Target, the probable RNA polymerase sigma factor RfaY from Pirellulaceae (possibly a single domain of it): MNTNTPTAVLAAQWVRAQPAVAAFITSMIPDFHDAEEILQQTAVTATEKFAEYDSERPFIAWAIGLARIEALRFRQSRGRDRHVFDSEMLDLMAEAVEQEHKQAAEVRTALKTCLQKTSGRVRQVHELHYGKGMTPRAIAQHLATTENSIFVALHRARNVLRQCIGQQLSRNEA

Starting binder, a nanobody: DVQLVESGGGLVQPGGSLRLSCAASESKFVYFAIAWYRQGPGEQRELVAVINSFGFTSYADSVKGRFTISRDNAKNMVYLLMSNLRPEDTAVYYCNRRGRGPWGQGTQVTVSS

This is the structural model for those sequences.
Amino acid sequence: MNTNTPTAVLAAQWVRAQPAVAAFITSMIPDFHDAEEILQQTAVTATEKFAEYDSERPFIAWAIGLARIEALRFRQSRGRDRHVFDSEMLDLMAEAVEQEHKQAAEVRTALKTCLQKTSGRVRQVHELHYGKGMTPRAIAQHLATTENSIFVALHRARNVLRQCIGQQLSRNEA
Amino acid sequence: DVQLVESGGGLVQPGGSLRLSCAASESKFVYFAIAWYRQGPGEQRELVAVINSFGFTSYADSVKGRFTISRDNAKNMVYLLMSNLRPEDTAVYYCNRRGRGPWGQGTQVTVSS
């Protein structure tokens, strides 16, 4: 009857967004139980912060932004930082979901495919930075090269991945 | 970003009431989450209340039960009704799209006997 109450509006938005949010979380947090806990905390935070939601922005994009924060907070709260995801990778995924109007699972699959296509120094630097959490300075020392060379490689990797993801998602539309 | 204009401030006795207004000139206002902030002398600007386009509201603990945020989309207005005012509510009040865009001049609220 009165499904247009503020609570009903939030519930409808969340139900529509939850599969994409869950897929985003599982792409960054491999443990299923940890991912489920982060999803639950994201839902709580979305409820608490919905008054701050600006509807000019798609709800899914806003919810994924919350999930990114919760995932980072969760990993830090474990008392050690074994694996720091670069906020640039999380932003890349959130950007692709928003711009391509695709589910996060499709974007994650495209990202995985595109990561497999990287090779040489770009792949090596990407794996050290994102996989092992090394700073550009540490990577430069490890590879006996300059910090600037590592910054260039990471920037190039981001652009290549953005273009590759866009191409993968466009092919699926055709 | 959107330009917002605050008004309705003034001098009021403790326990009194005052209604602040936030006006927008931009038609996209109906989609924005609009927040009221306040800044006392020598203090940092703090969030007081927020309302989204769906009418959801949230309040700082210090003002819950005393302040009410509301909106009138037909008039492109957001209001802050302040009741049971206390001396510590004395501040310049600003409305803003959650810290986005330029801050206005604000409107002074002074609570004193």

The site brings together two helical stretches of the target and a loop. One helix offers a largely nonpolar surface around Pro6 and Val9. The other carries Phe50, Ala51 and Glu52, and runs into a polar, acidic loop made of Tyr53, Asp54, Ser55 and Glu56. Both chains are numbered sequentially, so the nanobody positions follow no antibody numbering scheme. All the structures here, and every gain, loss or absence of effect, come from calculation rather than experiment.

In the starting complex, the binder's CDR2 covers the helices with Val50, Phe54 and Phe56, while its Asn52 and Ser53 supply hydrogen bonds. CDR1 lies along the target loop, and CDR3 presents Arg97, Arg98 and Arg100 to the acidic side chains. Each mutant is built on and compared with the baseline, meaning the best design up to that point, which is initially the starting nanobody.

R97H, in CDR3, is predicted to be beneficial. The binder's Arg97 forms salt bridges with target Asp54 and Glu56. Histidine gives these up, and instead hydrogen bonds to Asp54 and packs against it. Nearby, the binder's Ala33 goes from packing on Asp54 to hydrogen bonding with it through the backbone. Losing salt bridges on an acidic surface might seem costly, but exposed ion pairs are often worth little, and a compact ring may let the target loop settle more closely against the nanobody. This mutant becomes the baseline.

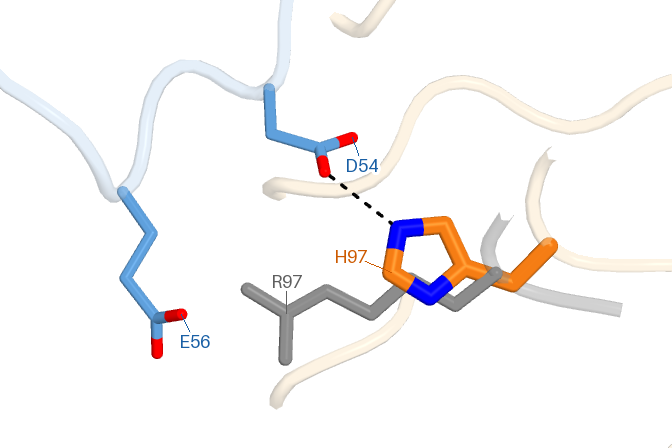
R97H beside target Asp54 and Glu56, with the old side chain in gray, the new one in orange and the target's residues in blue. Only one of the repeated predictions is pictured each time, with dashes for its possible hydrogen bonds; the description keeps to bonds found in a majority of the models.

With I51L+F54H, both in CDR2, predicted binding is reduced. The binder's Ile51 only grazes target Ala51, whereas its Phe54 lies against target Val9, Phe50, Tyr53 and Ser55. The mutant cannot be placed reliably on the target, so there are no new contacts to read. A smaller, more polar histidine is plausibly a poor substitute on this mostly hydrophobic patch, although leucine could also disturb the strand leading into the loop. Neither change is kept.

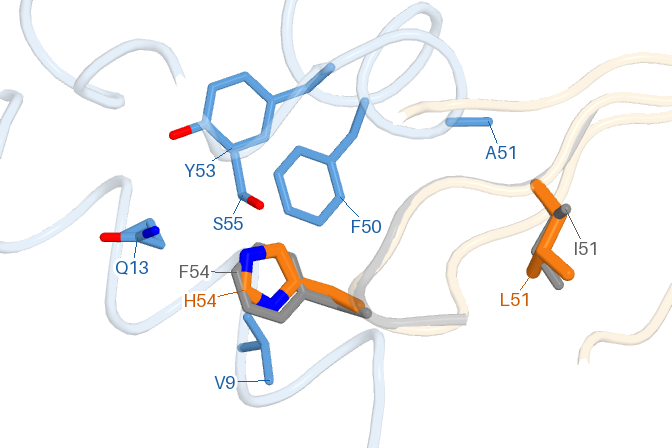
I51L+F54H, with target Val9, Phe50, Ala51, Tyr53 and Ser55.

A33P+R98P is predicted to be strongly deleterious. In the baseline, the binder's Ala33 in CDR1 packs against target Glu52 and makes the backbone hydrogen bond to Asp54. Its Arg98 also rests on Glu52, and now takes Asp54 as its salt-bridge partner in place of Glu52. No dependable arrangement of the complex emerges for the mutant. Proline has no amide hydrogen to donate and restricts the backbone, and at position 98 it also removes a charge, so either change could be responsible.

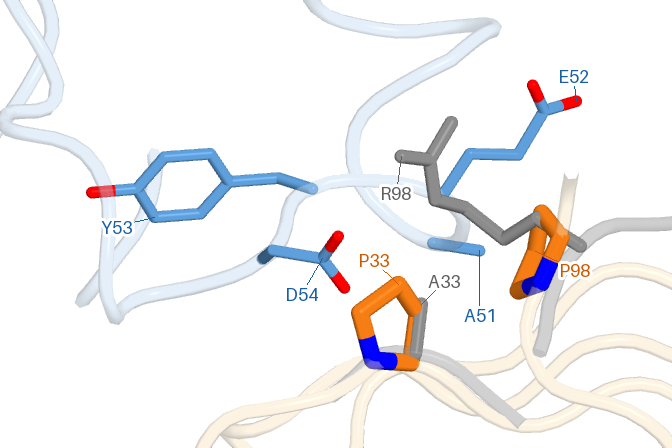
A33P+R98P superimposed on the baseline pose, near target Ala51, Glu52, Tyr53 and Asp54.

The S58K+R98V mutant is predicted to bind much more weakly, and its position on the target is uncertain. The binder's Ser58, at the end of CDR2, has only a glancing contact with target Ala51. Valine at 98 is too short to lie along Glu52 as arginine does, and has no charge to offer Asp54. That loss seems the likelier cause, though the pair does not separate it from the effect of the lysine.

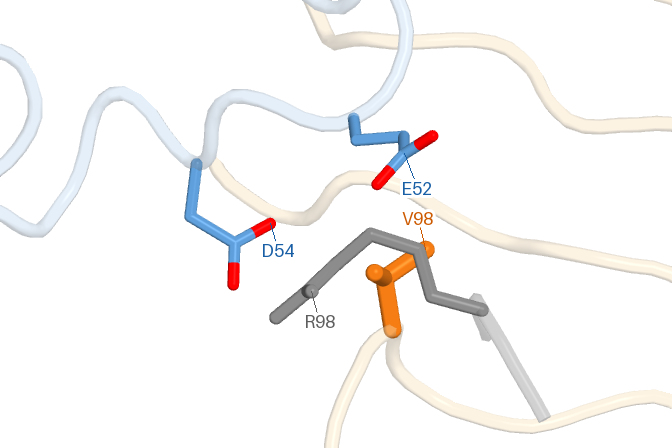
The R98V change, with target Glu52 and Asp54.

For G55L, predicted binding is reduced. The binder's Gly55 sits between the two CDR2 phenylalanines and just brushes target Pro6. Leucine makes no persistent contact with the target, so its added hydrophobic surface earns nothing. Glycine can adopt backbone angles that strain other residues, and it may be needed here for the turn that positions the flanking rings.

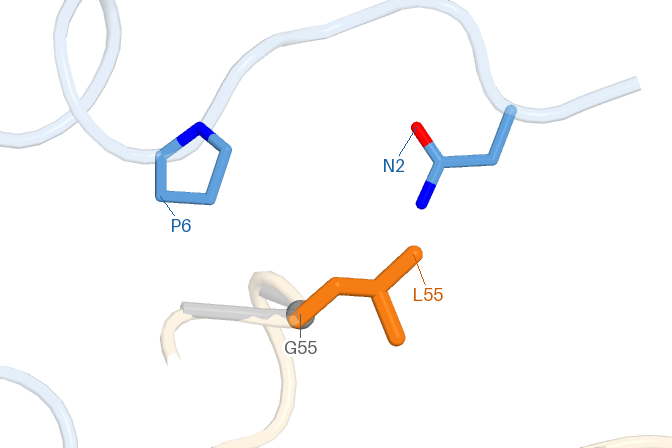
G55L, near target Asn2 and Pro6.

A33V+N52K is predicted to be highly deleterious, leaving no well-defined complex. The binder's Asn52, in CDR2, hydrogen bonds to the backbone of target Phe50, packs against target Ala51 and pairs with that residue backbone to backbone. A long, flexible lysine is unlikely to reproduce such a short-range fit. Valine at 33, meanwhile, adds branched bulk where alanine already lies close to target Glu52 and Asp54. Both changes could crowd the interface, and their shares of the loss are unknown.

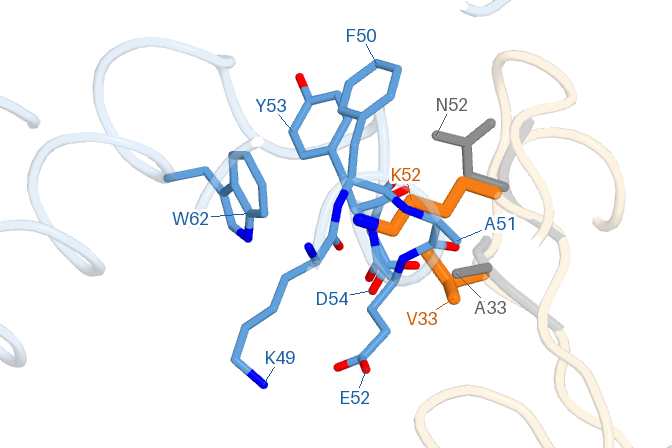
A33V+N52K superimposed on the baseline pose, among target Phe50, Ala51, Glu52, Tyr53 and Asp54.

With Y31H, in CDR1, predicted binding is improved. The binder's Tyr31 makes a backbone-to-backbone hydrogen bond with target Ser55 and packs against Glu56. Histidine preserves both interactions and adds a side-chain hydrogen bond to Ser55. The likely advantage is that its ring nitrogens lie close to the main chain, within reach of the serine, whereas the tyrosine hydroxyl is at the far end of a larger ring. Y31H joins R97H in the baseline.

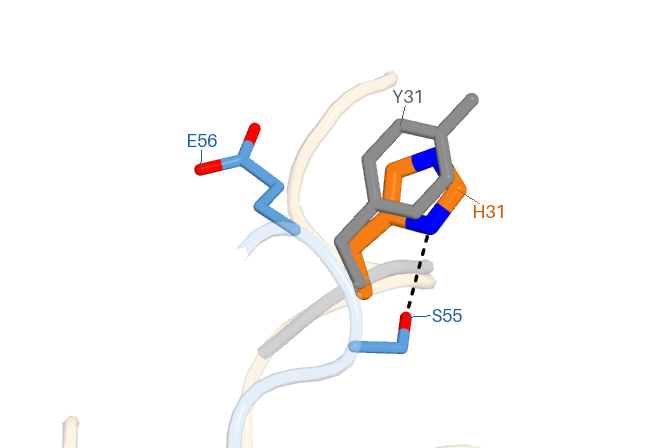
Y31H, with target Ser55 and Glu56.

F56H, in CDR2, is predicted to be deleterious. In the current baseline, the binder's Phe56 spans both target helices, contacting Pro6 and Leu10 on one and Phe50 and Ala51 on the other. Histidine keeps the rest of this packing but no longer reaches Leu10, and it gains no hydrogen bond in return. This nonpolar surface appears to prefer a larger, more hydrophobic ring, and the baseline keeps its phenylalanine.

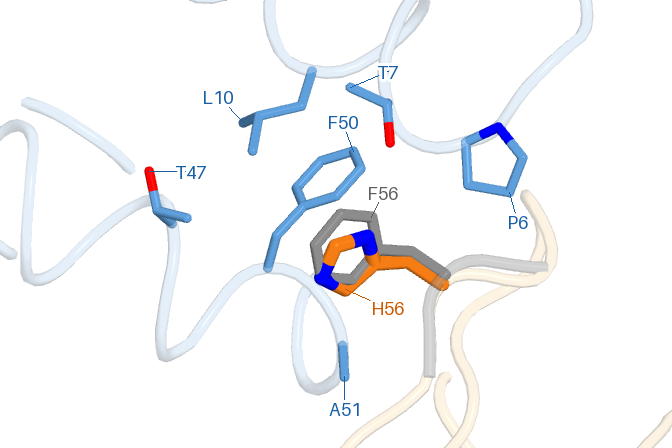
F56H, surrounded by target Pro6, Thr7, Leu10, Thr47, Phe50 and Ala51.

The F32G mutant is predicted to bind far more weakly, with no trustworthy placement on the target. The contacts do not explain this, since the binder's Phe32 makes only marginal contact with target Asp54 and Glu56. One possibility is that the ring supports CDR1 from within, holding the neighboring His31 and Ala33 in position. Glycine would remove that support and loosen the backbone at the same time.

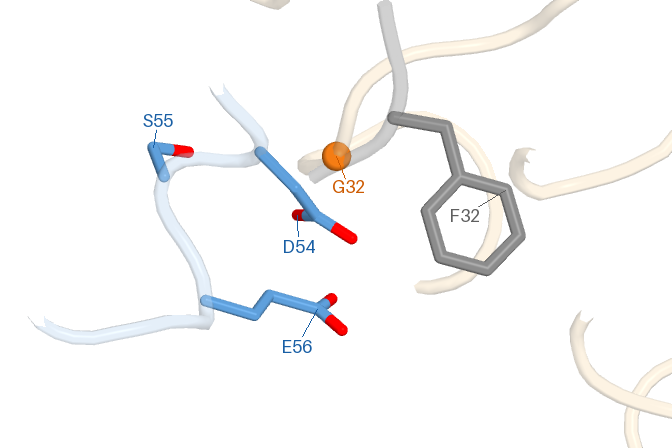
F32G, with target Asp54, Ser55 and Glu56.

For F56Y+R98H, predicted binding is sharply reduced. Tyrosine keeps the ring that the binder's Phe56 lays across the helices and adds a hydroxyl. Histidine replaces an arginine that, in this baseline, packs against target Glu52, hydrogen bonds to its backbone and forms a salt bridge with Asp54. The shorter, mostly neutral side chain would struggle to do all of that. However, the mutant's binding mode is unresolved, and this result alone cannot assign the loss to either change.

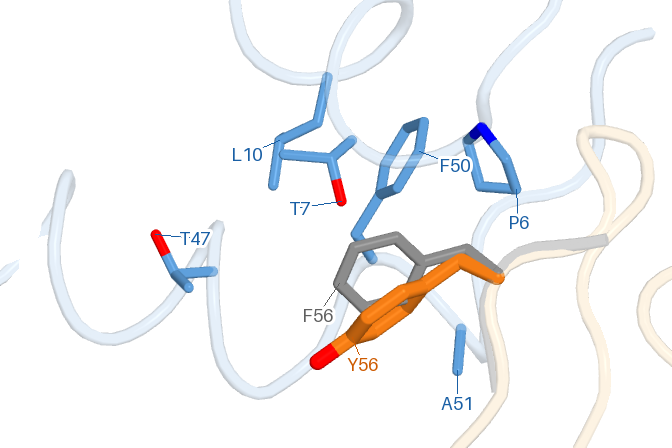
The F56Y change superimposed on the baseline pose, with target Pro6, Thr7, Leu10, Thr47, Phe50 and Ala51.

G55E+R98F is also predicted to be strongly deleterious, again without a reliable model of the complex. Phenylalanine at binder position 98 has bulk, but can neither pair with target Asp54 nor hydrogen bond to the Glu52 backbone. Glutamate at 55 replaces the CDR2 glycine near target Pro6 and brings negative charge toward an already acidic site. Both are plausible liabilities.

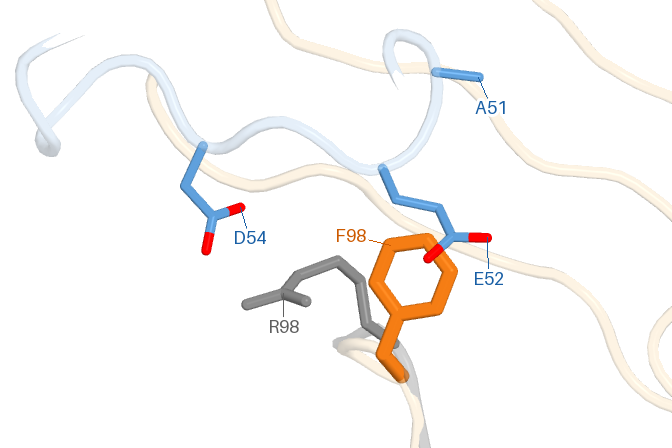
The R98F change superimposed on the baseline pose, near target Ala51, Glu52 and Asp54.

With F32H+G55V, predicted binding is greatly reduced and the nanobody has no clear docking position. Neither original residue does much directly: the binder's Phe32 skims target Asp54 and Glu56, and its Gly55 skims Pro6. Both positions have already fared poorly when changed alone. A polar ring at 32 and a branched residue in the CDR2 turn may therefore act by distorting the binder's own loops.

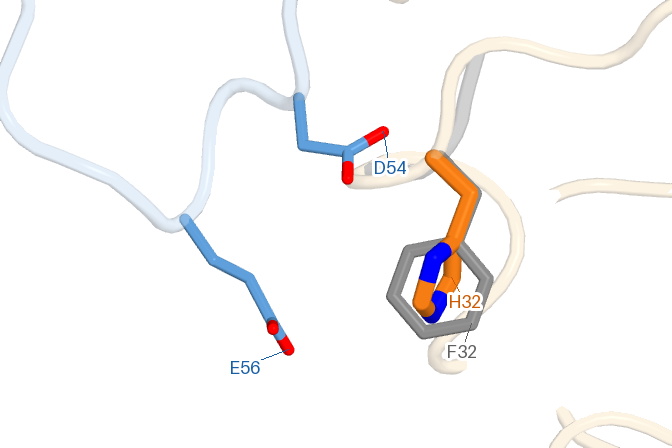
The F32H change, with target Asp54 and Glu56.

The F56Y+T57P mutant is predicted to bind more tightly. The binder's Tyr56 retains the phenylalanine's packing against target Pro6, Leu10, Phe50 and Ala51, extends it to Thr7, and hydrogen bonds to the backbone of Thr47. Unlike histidine at this position, tyrosine offers a polar group without giving up the six-membered ring. Pro57, like the threonine it replaces, only grazes target Ala51, but it may stiffen CDR2. The new contacts belong to the tyrosine, yet neither change is tested alone, so the gain is credited to the pair. Both enter the baseline.

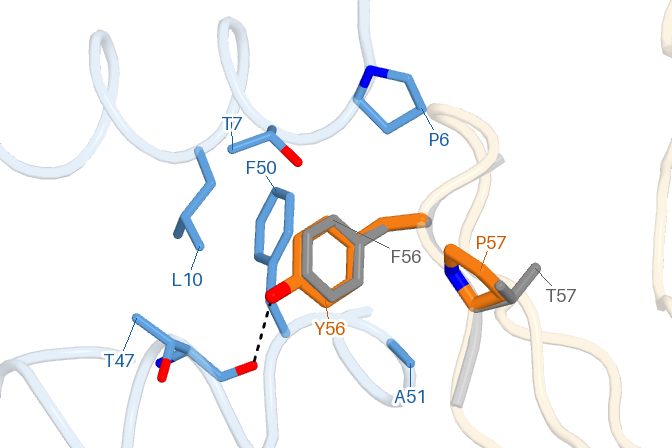
F56Y+T57P, with target Pro6, Thr7, Leu10, Thr47, Phe50 and Ala51.

S58R is predicted to be neutral. The binder's Ser58 sits at the rim of the interface, in light contact with target Glu48 and Ala51. Arginine reaches further, hydrogen bonding to the Glu48 backbone and forming a salt bridge with Glu52. These contacts bring no clear gain, perhaps because ordering and partly desolvating a long, exposed side chain costs about as much as they return. Serine stays in the baseline.

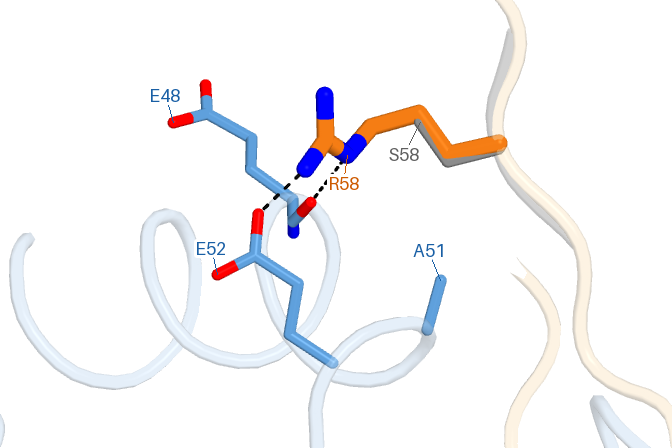
S58R, with target Glu48, Ala51 and Glu52.

With R98H, predicted binding is drastically reduced and no convincing complex is found. Here the binder's Arg98 is replaced alone, so its contacts with target Glu52 and Asp54 are the natural explanation: histidine probably lacks both the reach and the charge to maintain them. This change could well account for the earlier result with F56Y+R98H. The same substitution is thus favored at position 97 and strongly disfavored one residue along, and Arg98 is retained.

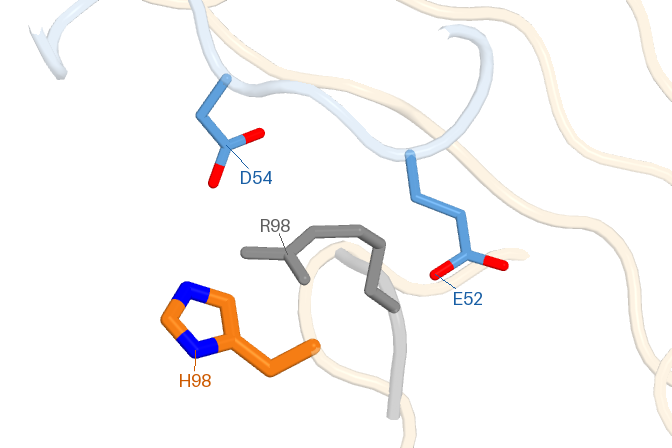
R98H superimposed on the baseline pose, with target Glu52 and Asp54.

The best design overall carries Y31H+F56Y+T57P+R97H. It is predicted to bind much more tightly than the starting nanobody, although its interface is modelled with only moderate confidence.

Final sequence: DVQLVESGGGLVQPGGSLRLSCAASESKFVHFAIAWYRQGPGEQRELVAVINSFGYPSYADSVKGRFTISRDNAKNMVYLLMSNLRPEDTAVYYCNHRGRGPWGQGTQVTVSS

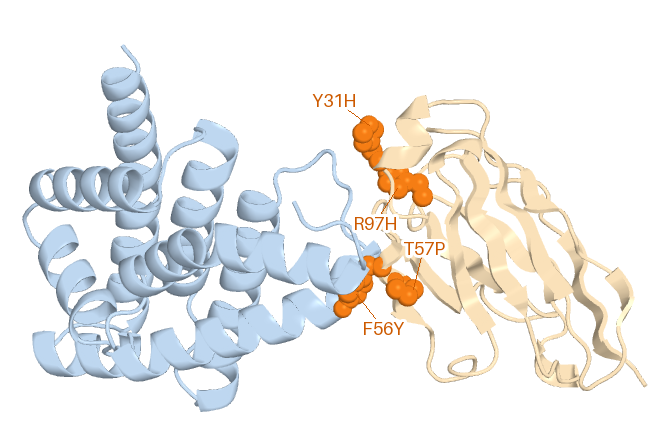
The whole final complex, with the target in pale blue, the binder in pale orange and the side chains that differ from the start as orange spheres.

For the target's helical surface, the predictions favor large aromatic side chains in CDR2. The binder's Phe54 covers target Val9, Phe50 and Tyr53, while its Tyr56, introduced together with Pro57, spans the helices and reaches the Thr47 backbone. Histidine is disfavored at 56, and possibly at 54. Around target Ala51 and Glu52, the favored designs keep a close fit through the binder's Ala33, Val50 and Asn52.

On the acidic loop, the predictions favor well-placed hydrogen bonds over simply adding positive charge. The binder's His31 and Ser53 engage target Ser55, and its His97 engages Asp54. The charge to preserve is Arg98, which contacts both target Glu52 and Asp54; every mutant lacking it is predicted to bind far more weakly, whereas an extra arginine at binder position 58 makes no clear difference. The predictions also argue against replacing the binder's Phe32 or Gly55, which have little contact with the target but probably shape the loops that carry the interface.